Target, an alpha-D-phosphohexomutase C-terminal domain-containing protein from Prevotellaceae: MALFLTGLAKKKCKVSELRATFPNYTIAKNRIDLTPDTDIDAILHNIKDIYANDSNATVNDIDGVKIDFPDSWVHLRKSNTEPIIRVYSEAATIEQADALAKKITDIVN

Starting nanobody: EVQLVESGGGLVQTGDSLRLSCAASGSDFSDDAMAWFRQAPGKQRELVARVSSDGTANYADFAKVRFTISRDTAKQTVYLQMSSLRPEDTAVYYCAVIRGPDLYWGQGTQVTVSS

A model of the two together, with the target as the first chain:
């Protein structure tokens, strides 16, 4: 059953809509709001460096920074139109995907 | 309850050395990486160095020459030896444990380098 009535009201993007027809895996869409003083490239570089040599993570920086963990992933990239970093994540449940996004975004503060 | 306690910060002069220590408790972190981050006023927090459970160390570009990270796994303690300190190194230094996507943070210790 899709959670379209409750989940839609609490999120900036419809996270589970892409996964509504598939059991288990869901994508969360989150964001980091930025100030004019924020160095976006430095933030992405810092997050990349944290995981770049981690045996339990695979890092791809072709388009922003994507970090793959054994059962989940998180992808951060700058927005072309807004002063934000878009944070997409996927895990077995929406709650786990949102929790992963929060853990990674808390590195920035 | 997980706790990380940094120590060894303070006021030093350009060119001085300083050693930071951080003891982790409340869980067994012997299989996890430990790291140092820093945050200067008005800047984002940035990685300084990390050390894996097997002792392999990785450094940010600015730290590669002047800083050394090490750990004592039995004491669950991570160290940062800083040499040839510069005013640009002035920051709050934070200890962290990295367990998969989770980071556990200390409260920070201030390092101030005067000219």
């Amino acid at each position: 059953m899709a959670l379209f009535l409750t989940g839609l009201a609490k999120k900036k993007c419809k996270v589970s809509e892409l996964r509504a027809t598939f059991p288990n895996y869901t994508i969360a869409k989150n964001r980091i709001d930025l100030t004019p003083d924020t160095d976006i490239d430095a933030i992405l570089h810092n997050i990349k460096d944290i995981y770049a040599n981690d045996s339990n993570a695979t890092v791809n920086d072709i388009d922003g920074v994507k970090i793959d963990f054994p059962d989940s992933w998180v992808h951060l990239r700058k927005s072309n139109t807004e002063p934000i970093i878009r944070v997409y994540s996927e895990a077995a449940t929406i709650e786990q995907a949102d929790a992963l996004a929060k853990k990674i975004t808390d590195i920035v503060n | 309850e997980v706790q990380l306690v940094e120590s060894g910060g303070g006021l030093v002069q350009t060119g001085d050395s300083l050693r930071l220590s951080c003891a982790a408790s409340g869980s067994d972190f012997s299989d996890d990486a430990m790291a140092w981050f820093r945050q200067a006023p008005g800047k984002q927090r940035e990685l300084v160095a990390r050390v894996s459970s097997d002792g392999t160390a990785n450094y940010a570009d600015f730290a590669k020459v002047r800083f050394t990270i090490s750990r004592d796994t039995a004491k669950q303690t991570v160290y940062l030896q800083m040499s040839s300190l510069r005013p640009e190194d002035t920051a709050v230094y934070y200890c962290a444990v990295i367990r998969g996507p989770d980071l556990y943070w200390g409260q920070g210790t201030q390092v101030t380098v005067s000219s």

The site centers on two helical stretches of the target, one carrying Asn46, Asp49, Ile50 and Tyr51, the other Leu100, Lys103 and Ile107. The loop from Ala52 to Ala57 and the strand residue Phe69 adjoin them. The nanobody, numbered sequentially along its chain, starts out engaging this surface through CDR3 and framework residues Phe37, Gln44 and Leu47. All structures and outcomes here are computed, and no affinity has been measured.

Trial 1, I98M/D102S, changes two CDR3 residues: Ile98 packs on target Ile50, and Asp102 forms a salt bridge with target Lys103. After these changes, the binder shows a large loss in predicted affinity relative to the starting design. No reliable pose emerges. The missing charge or the more flexible methionine could be responsible.

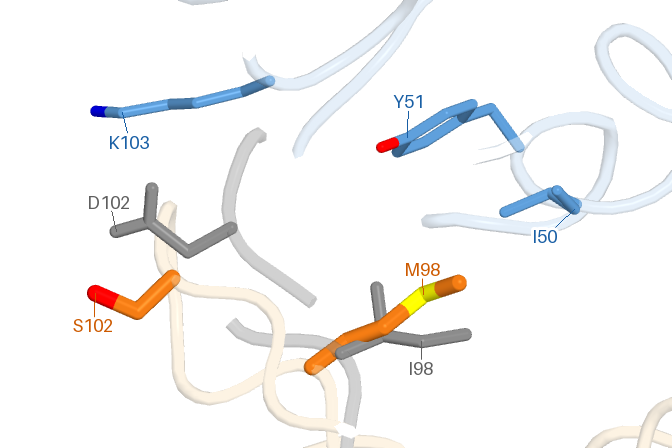
I98M/D102S laid onto the earlier pose near target Ile50, Tyr51 and Lys103, with old side chains gray, new ones orange and target residues blue. In every panel, a dashed line is a polar contact in that particular model; the discussion ignores those that don't recur across predictions.

Trial 2, D102N/L103V, alters the same salt bridge and shortens binder Leu103, which rests on target Ile107. Under this pair, predicted affinity holds steady, and the starting design is retained. Asn102 hydrogen-bonds to Lys103, and Val103 still reaches Ile107. A neutral polar partner therefore appears adequate for the lysine, at least alongside valine.

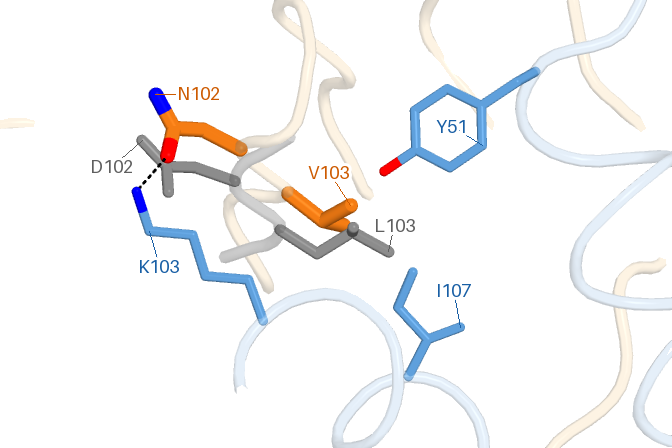
D102N/L103V with target Tyr51, Lys103 and Ile107.

Trial 3, S52D, puts a charge on a CDR2 serine that has no consistent target contact. This variant's modelled binding is weaker than that of the starting design, and its placement is uncertain. The contacts do not explain the loss.

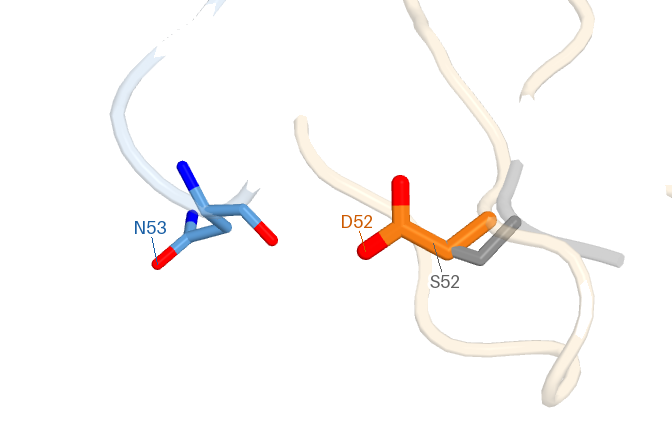
S52D beside target Asn53.

Trial 4, P101L, replaces the CDR3 proline that packs against target Phe69 and Leu100. Predicted binding trails that of the starting design by a wide margin, with no dependable pose. Leucine is also hydrophobic, which suggests that proline's compact ring or its restraint of the backbone is what matters.

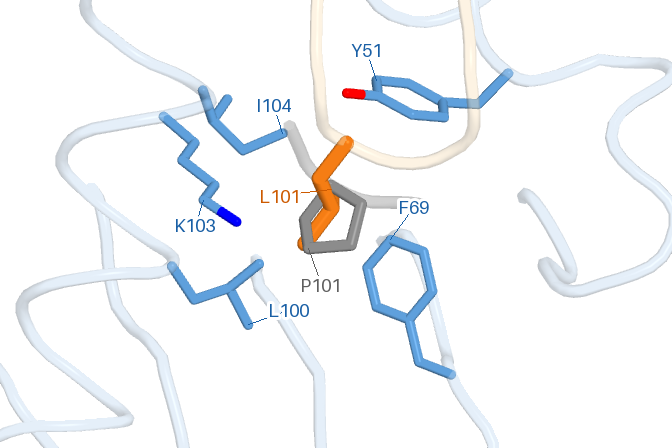
P101L with target Tyr51, Phe69, Leu100 and Lys103.

Trial 5, R50Q/L103Q, places glutamine at binder Arg50, which grazes target Asp49, Ile50, Asn53 and Asp54, and at Leu103, the partner of target Ile107. After these changes, predicted affinity falls and the pose is unresolved. Removing a positive charge near acidic residues and putting an amide against isoleucine are both plausible costs.

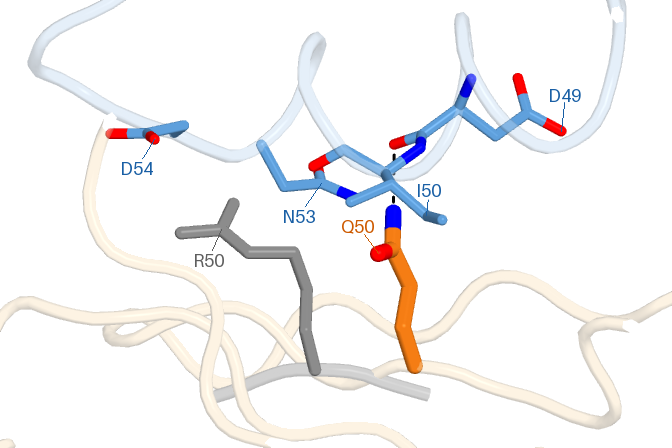
R50Q with target Asp49, Ile50, Asn53 and Asp54.

Trial 6, P101I, puts a beta-branched side chain in place of the proline on target Phe69 and Leu100. Under this change, expected affinity goes down, and the binder has no well-defined position. As with leucine, hydrophobicity alone seems unable to replace the ring.

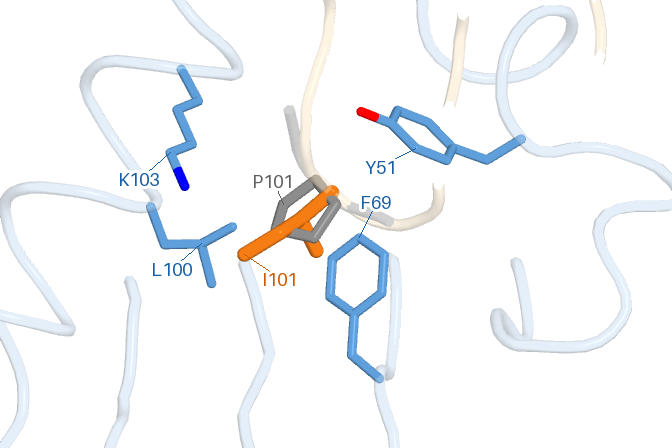
P101I with target Tyr51, Phe69, Leu100 and Lys103.

Trial 7, N58Y/P101L, combines the leucine substitution with a change at CDR2 Asn58, which only brushes target Asn53. Modelled binding of this variant is far weaker than that of the starting design, without a credible pose. P101L alone has a similar effect, so little can be inferred about the tyrosine.

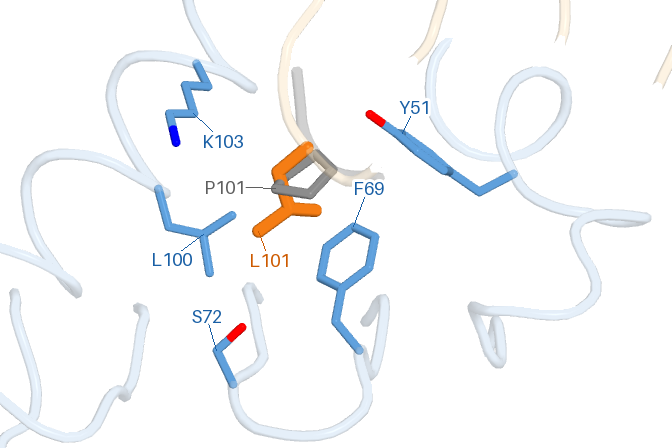
P101L laid onto the earlier pose near target Tyr51, Phe69, Leu100 and Lys103.

Trial 8, N58D/P101V, makes the light contact with target Asn53 acidic and sets valine against target Phe69 and Leu100. Predicted binding falls far behind that of the starting design, and no pose can be trusted. Loss of the proline is a likely cause, although the aspartate may contribute.

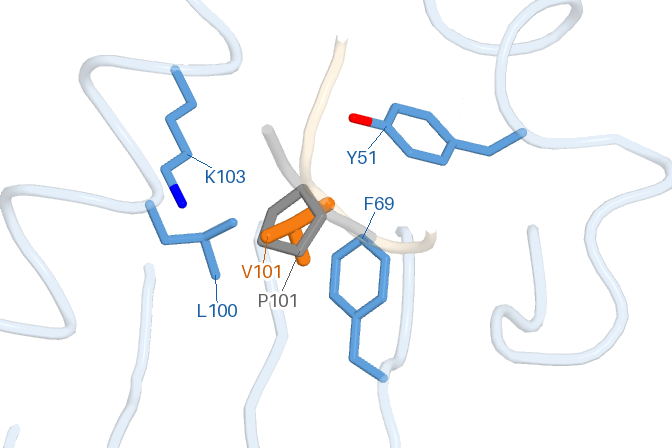
P101V with target Tyr51, Phe69, Leu100 and Lys103.

Trial 9, N58Y/P101E, changes the same two residues, this time offering glutamate to the patch that the proline covers. The binder shows a loss in predicted affinity and cannot be placed reliably. A carboxylate probably suits Phe69 and Leu100 poorly, even with target Lys103 nearby, but its effect is not isolated.

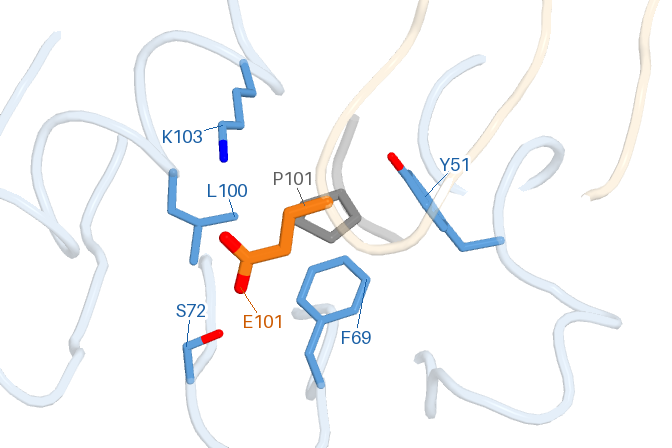
P101E laid onto the earlier pose near target Tyr51, Phe69, Leu100 and Lys103.

Trial 10, R50W/P101I, replaces the proline again and puts a bulky aromatic where binder Arg50 skims the target around Asp49 and Asp54. Under this pair, computed affinity drops sharply, leaving no convincing pose. The drop exceeds that for P101I alone, suggesting that tryptophan fits this polar edge badly.

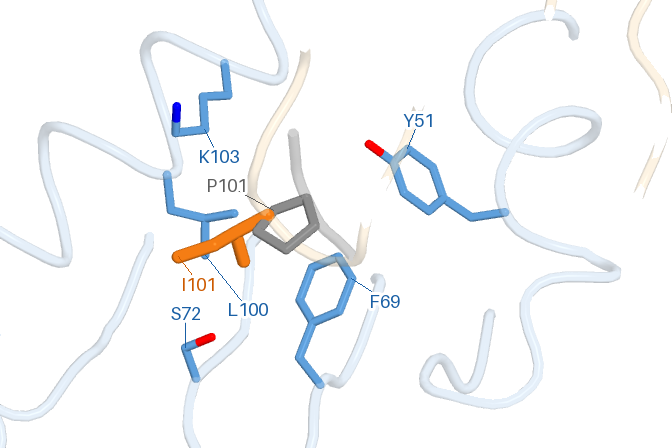
P101I with target Tyr51, Phe69, Leu100 and Lys103.

Trial 11, N58D/L103I, alters the binder residues facing target Asn53 and Ile107, respectively. Predicted binding is weaker than that of the starting design, and the pose is indeterminate. Because valine is tolerated at position 103 in trial 2, a new negative charge near an acidic part of the target is the likelier cause, though neither change is tested alone.

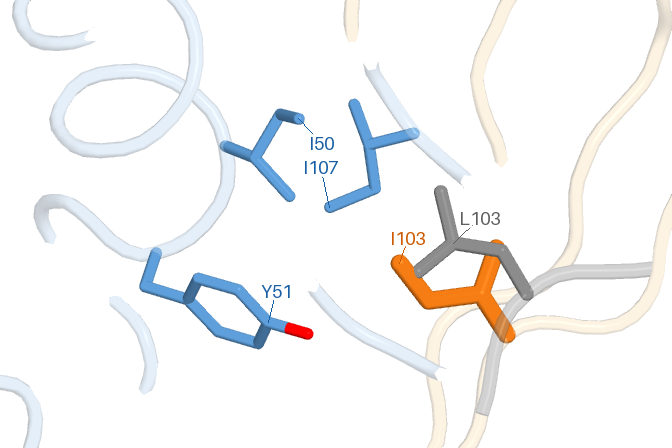
L103I with target Ile50, Tyr51 and Ile107.

Trial 12, R50K, keeps the positive charge on the residue that loosely contacts target Asp49, Ile50, Asn53 and Asp54. Modelled binding surpasses that of the starting design, making this the best design so far. Lys50 packs on Ile50 and hydrogen-bonds to the backbone of Asp49, Ile50 and Ala52. Carbonyls at the end of a helix make good partners for a cation, and lysine's compact ammonium group probably fits them better than arginine's broad guanidinium. Glutamine and tryptophan lack that charge.

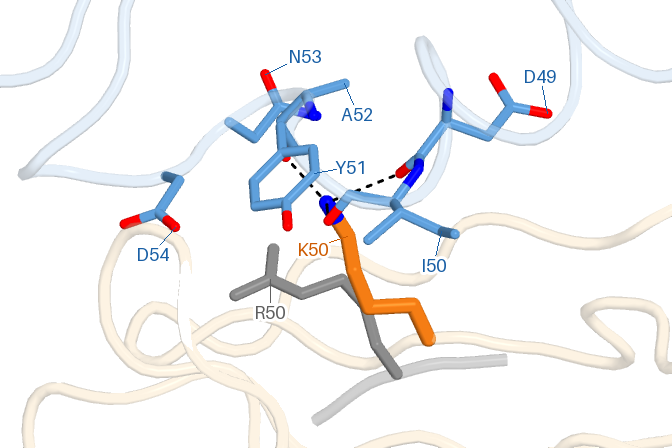
R50K with target residues Asp49 through Asp54.

Trial 13 adds D31N/N58Y to the lysine variant. Asp31 in CDR1 has no lasting target contact, and Asn58 lies lightly against target Asn53. After these changes, the binder shows a gain in predicted affinity, and both are carried forward. Asn31 makes a backbone hydrogen bond with target Asn56, Tyr58 packs on Asn53, and binder Leu103 now also meets target Tyr51. The broad ring and the reduced negative charge may each help. The earlier losses with N58Y probably reflect the accompanying removal of Pro101.

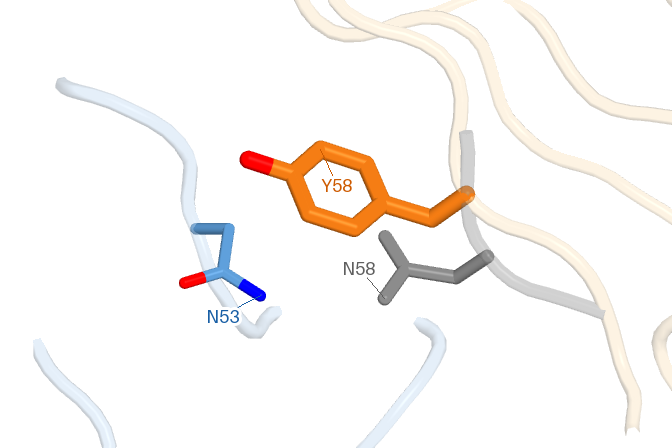
N58Y beside target Asn53.

Trial 14, G100A, adds a methyl group to a CDR3 glycine that makes only glancing contact with target Tyr51, Asn56 and Phe69. Under this change, predicted affinity goes up, and the variant becomes the best design so far. Ala100 packs on Tyr51 and Phe69, probably filling a small gap while stiffening the loop. Framework contacts shift too: Phe37 gains target Ile107, and Arg45 hydrogen-bonds to the backbone of target Asp106 and Ile107. Binder Asn31 loses its bond to Asn56, and Leu47 loses its bond to target Asn46 and its packing on Asp49.

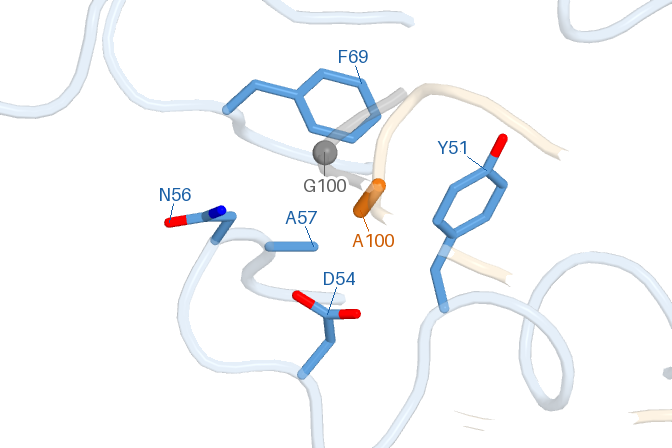
G100A with target Tyr51, Asn56 and Phe69.

Trial 15, L103P, substitutes proline for the binder leucine that packs on target Ile107. Modelled binding is far weaker than that of the best design so far, and no clear pose remains. Unlike valine, proline removes a backbone hydrogen-bond donor and may distort the end of CDR3.

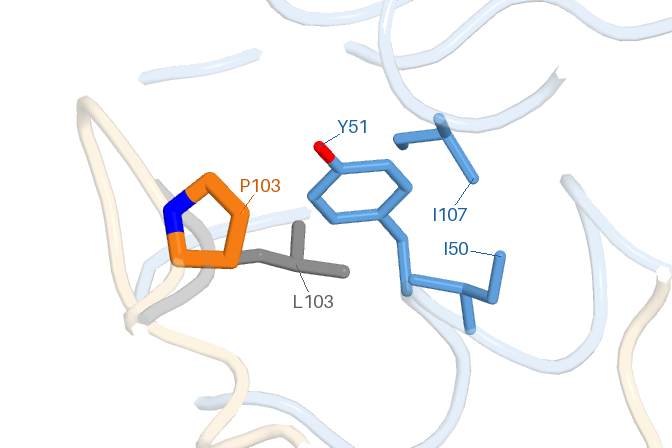
L103P laid onto the earlier pose near target Ile50, Tyr51 and Ile107.

Trial 16, Y59I/I98A, changes binder Tyr59, a marginal neighbor of target Asp49, and Ile98, which sits on target Ile50. Predicted binding falls well short of the best design so far. Ile59 makes no steady contact. Ala98 still touches Ile50, but binder Leu47 and Lys50 lose their packing and hydrogen bond, respectively, with that residue. Binder Trp105 gains target Ile107, while Arg45 loses its bond there. The smaller alanine may loosen the cluster around Ile50, although Y59I could share responsibility.

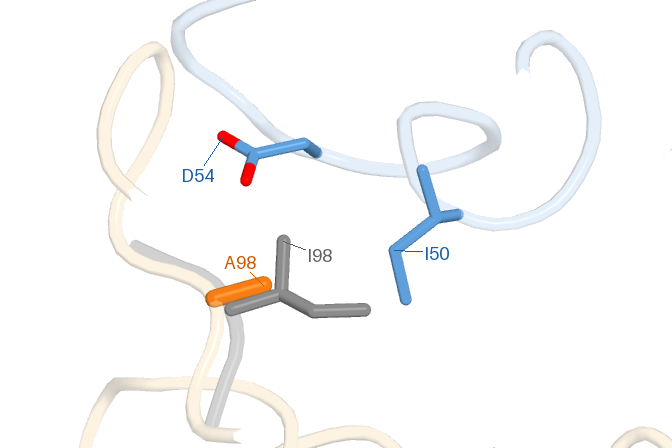
I98A with target Ile50 and Asp54.

Trial 17, F29L, changes a CDR1 residue with no persistent target contact. After this change, predicted affinity is on par with the best design so far, and the leucine is not kept. It also stays clear of the target, consistent with the neutral result. Elsewhere, binder Arg45 gains packing on target Asn109 and Ala100 loses Phe69.

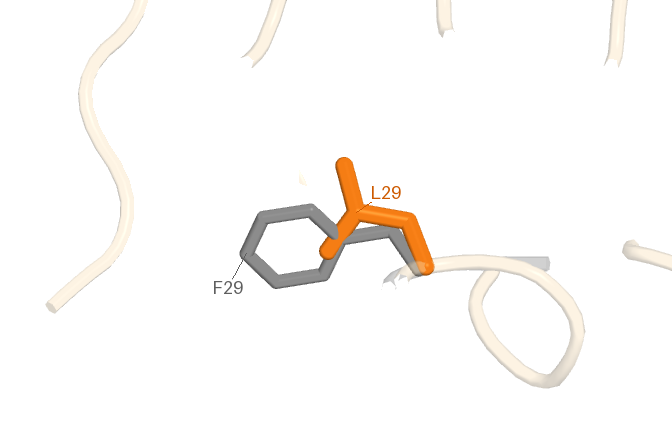
F29L, with no target residue close enough to be drawn.

The best design overall comes from trial 14 and carries D31N/R50K/N58Y/G100A. It has a confidently modelled interface and is predicted to bind far more strongly than the starting nanobody.

Final sequence: EVQLVESGGGLVQTGDSLRLSCAASGSDFSNDAMAWFRQAPGKQRELVAKVSSDGTAYYADFAKVRFTISRDTAKQTVYLQMSSLRPEDTAVYYCAVIRAPDLYWGQGTQVTVSS

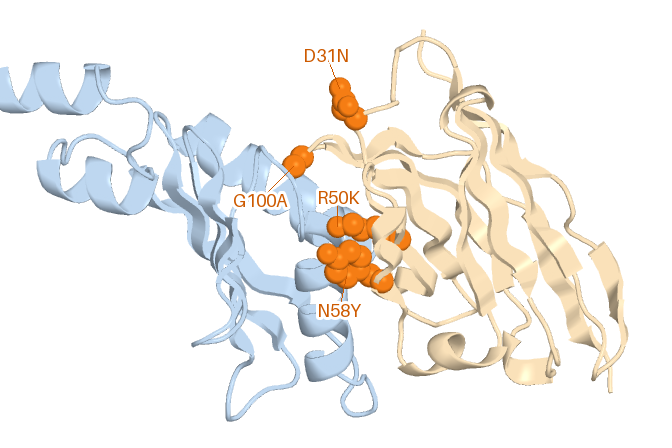
The final complex, with the target pale blue, the binder pale orange and the changed side chains as orange spheres.

For this target, the predictions favor hydrophobic cover for Ile50 from binder Phe37, Leu47 and Ile98, and for Ile107 from Phe37 and a leucine, or possibly valine, at position 103. The patch formed by target Tyr51, Phe69 and Leu100 is best served by compact side chains, alanine at binder position 100 and proline at 101. Around this core, the models favor Lys50 against the target backbone near Ala52, Arg45 against the backbone near Ile107, and aspartate or asparagine at 102 for target Lys103. Tyr58 over target Asn53 and Asn31 are supported only as a pair. The predictions argue against replacing Pro101, placing proline at 103 or adding aspartate at 52. With less certainty, because these changes occur only in combinations, they also disfavor aspartate at 58, glutamine or tryptophan at 50, glutamine at 103, and methionine or alanine at 98.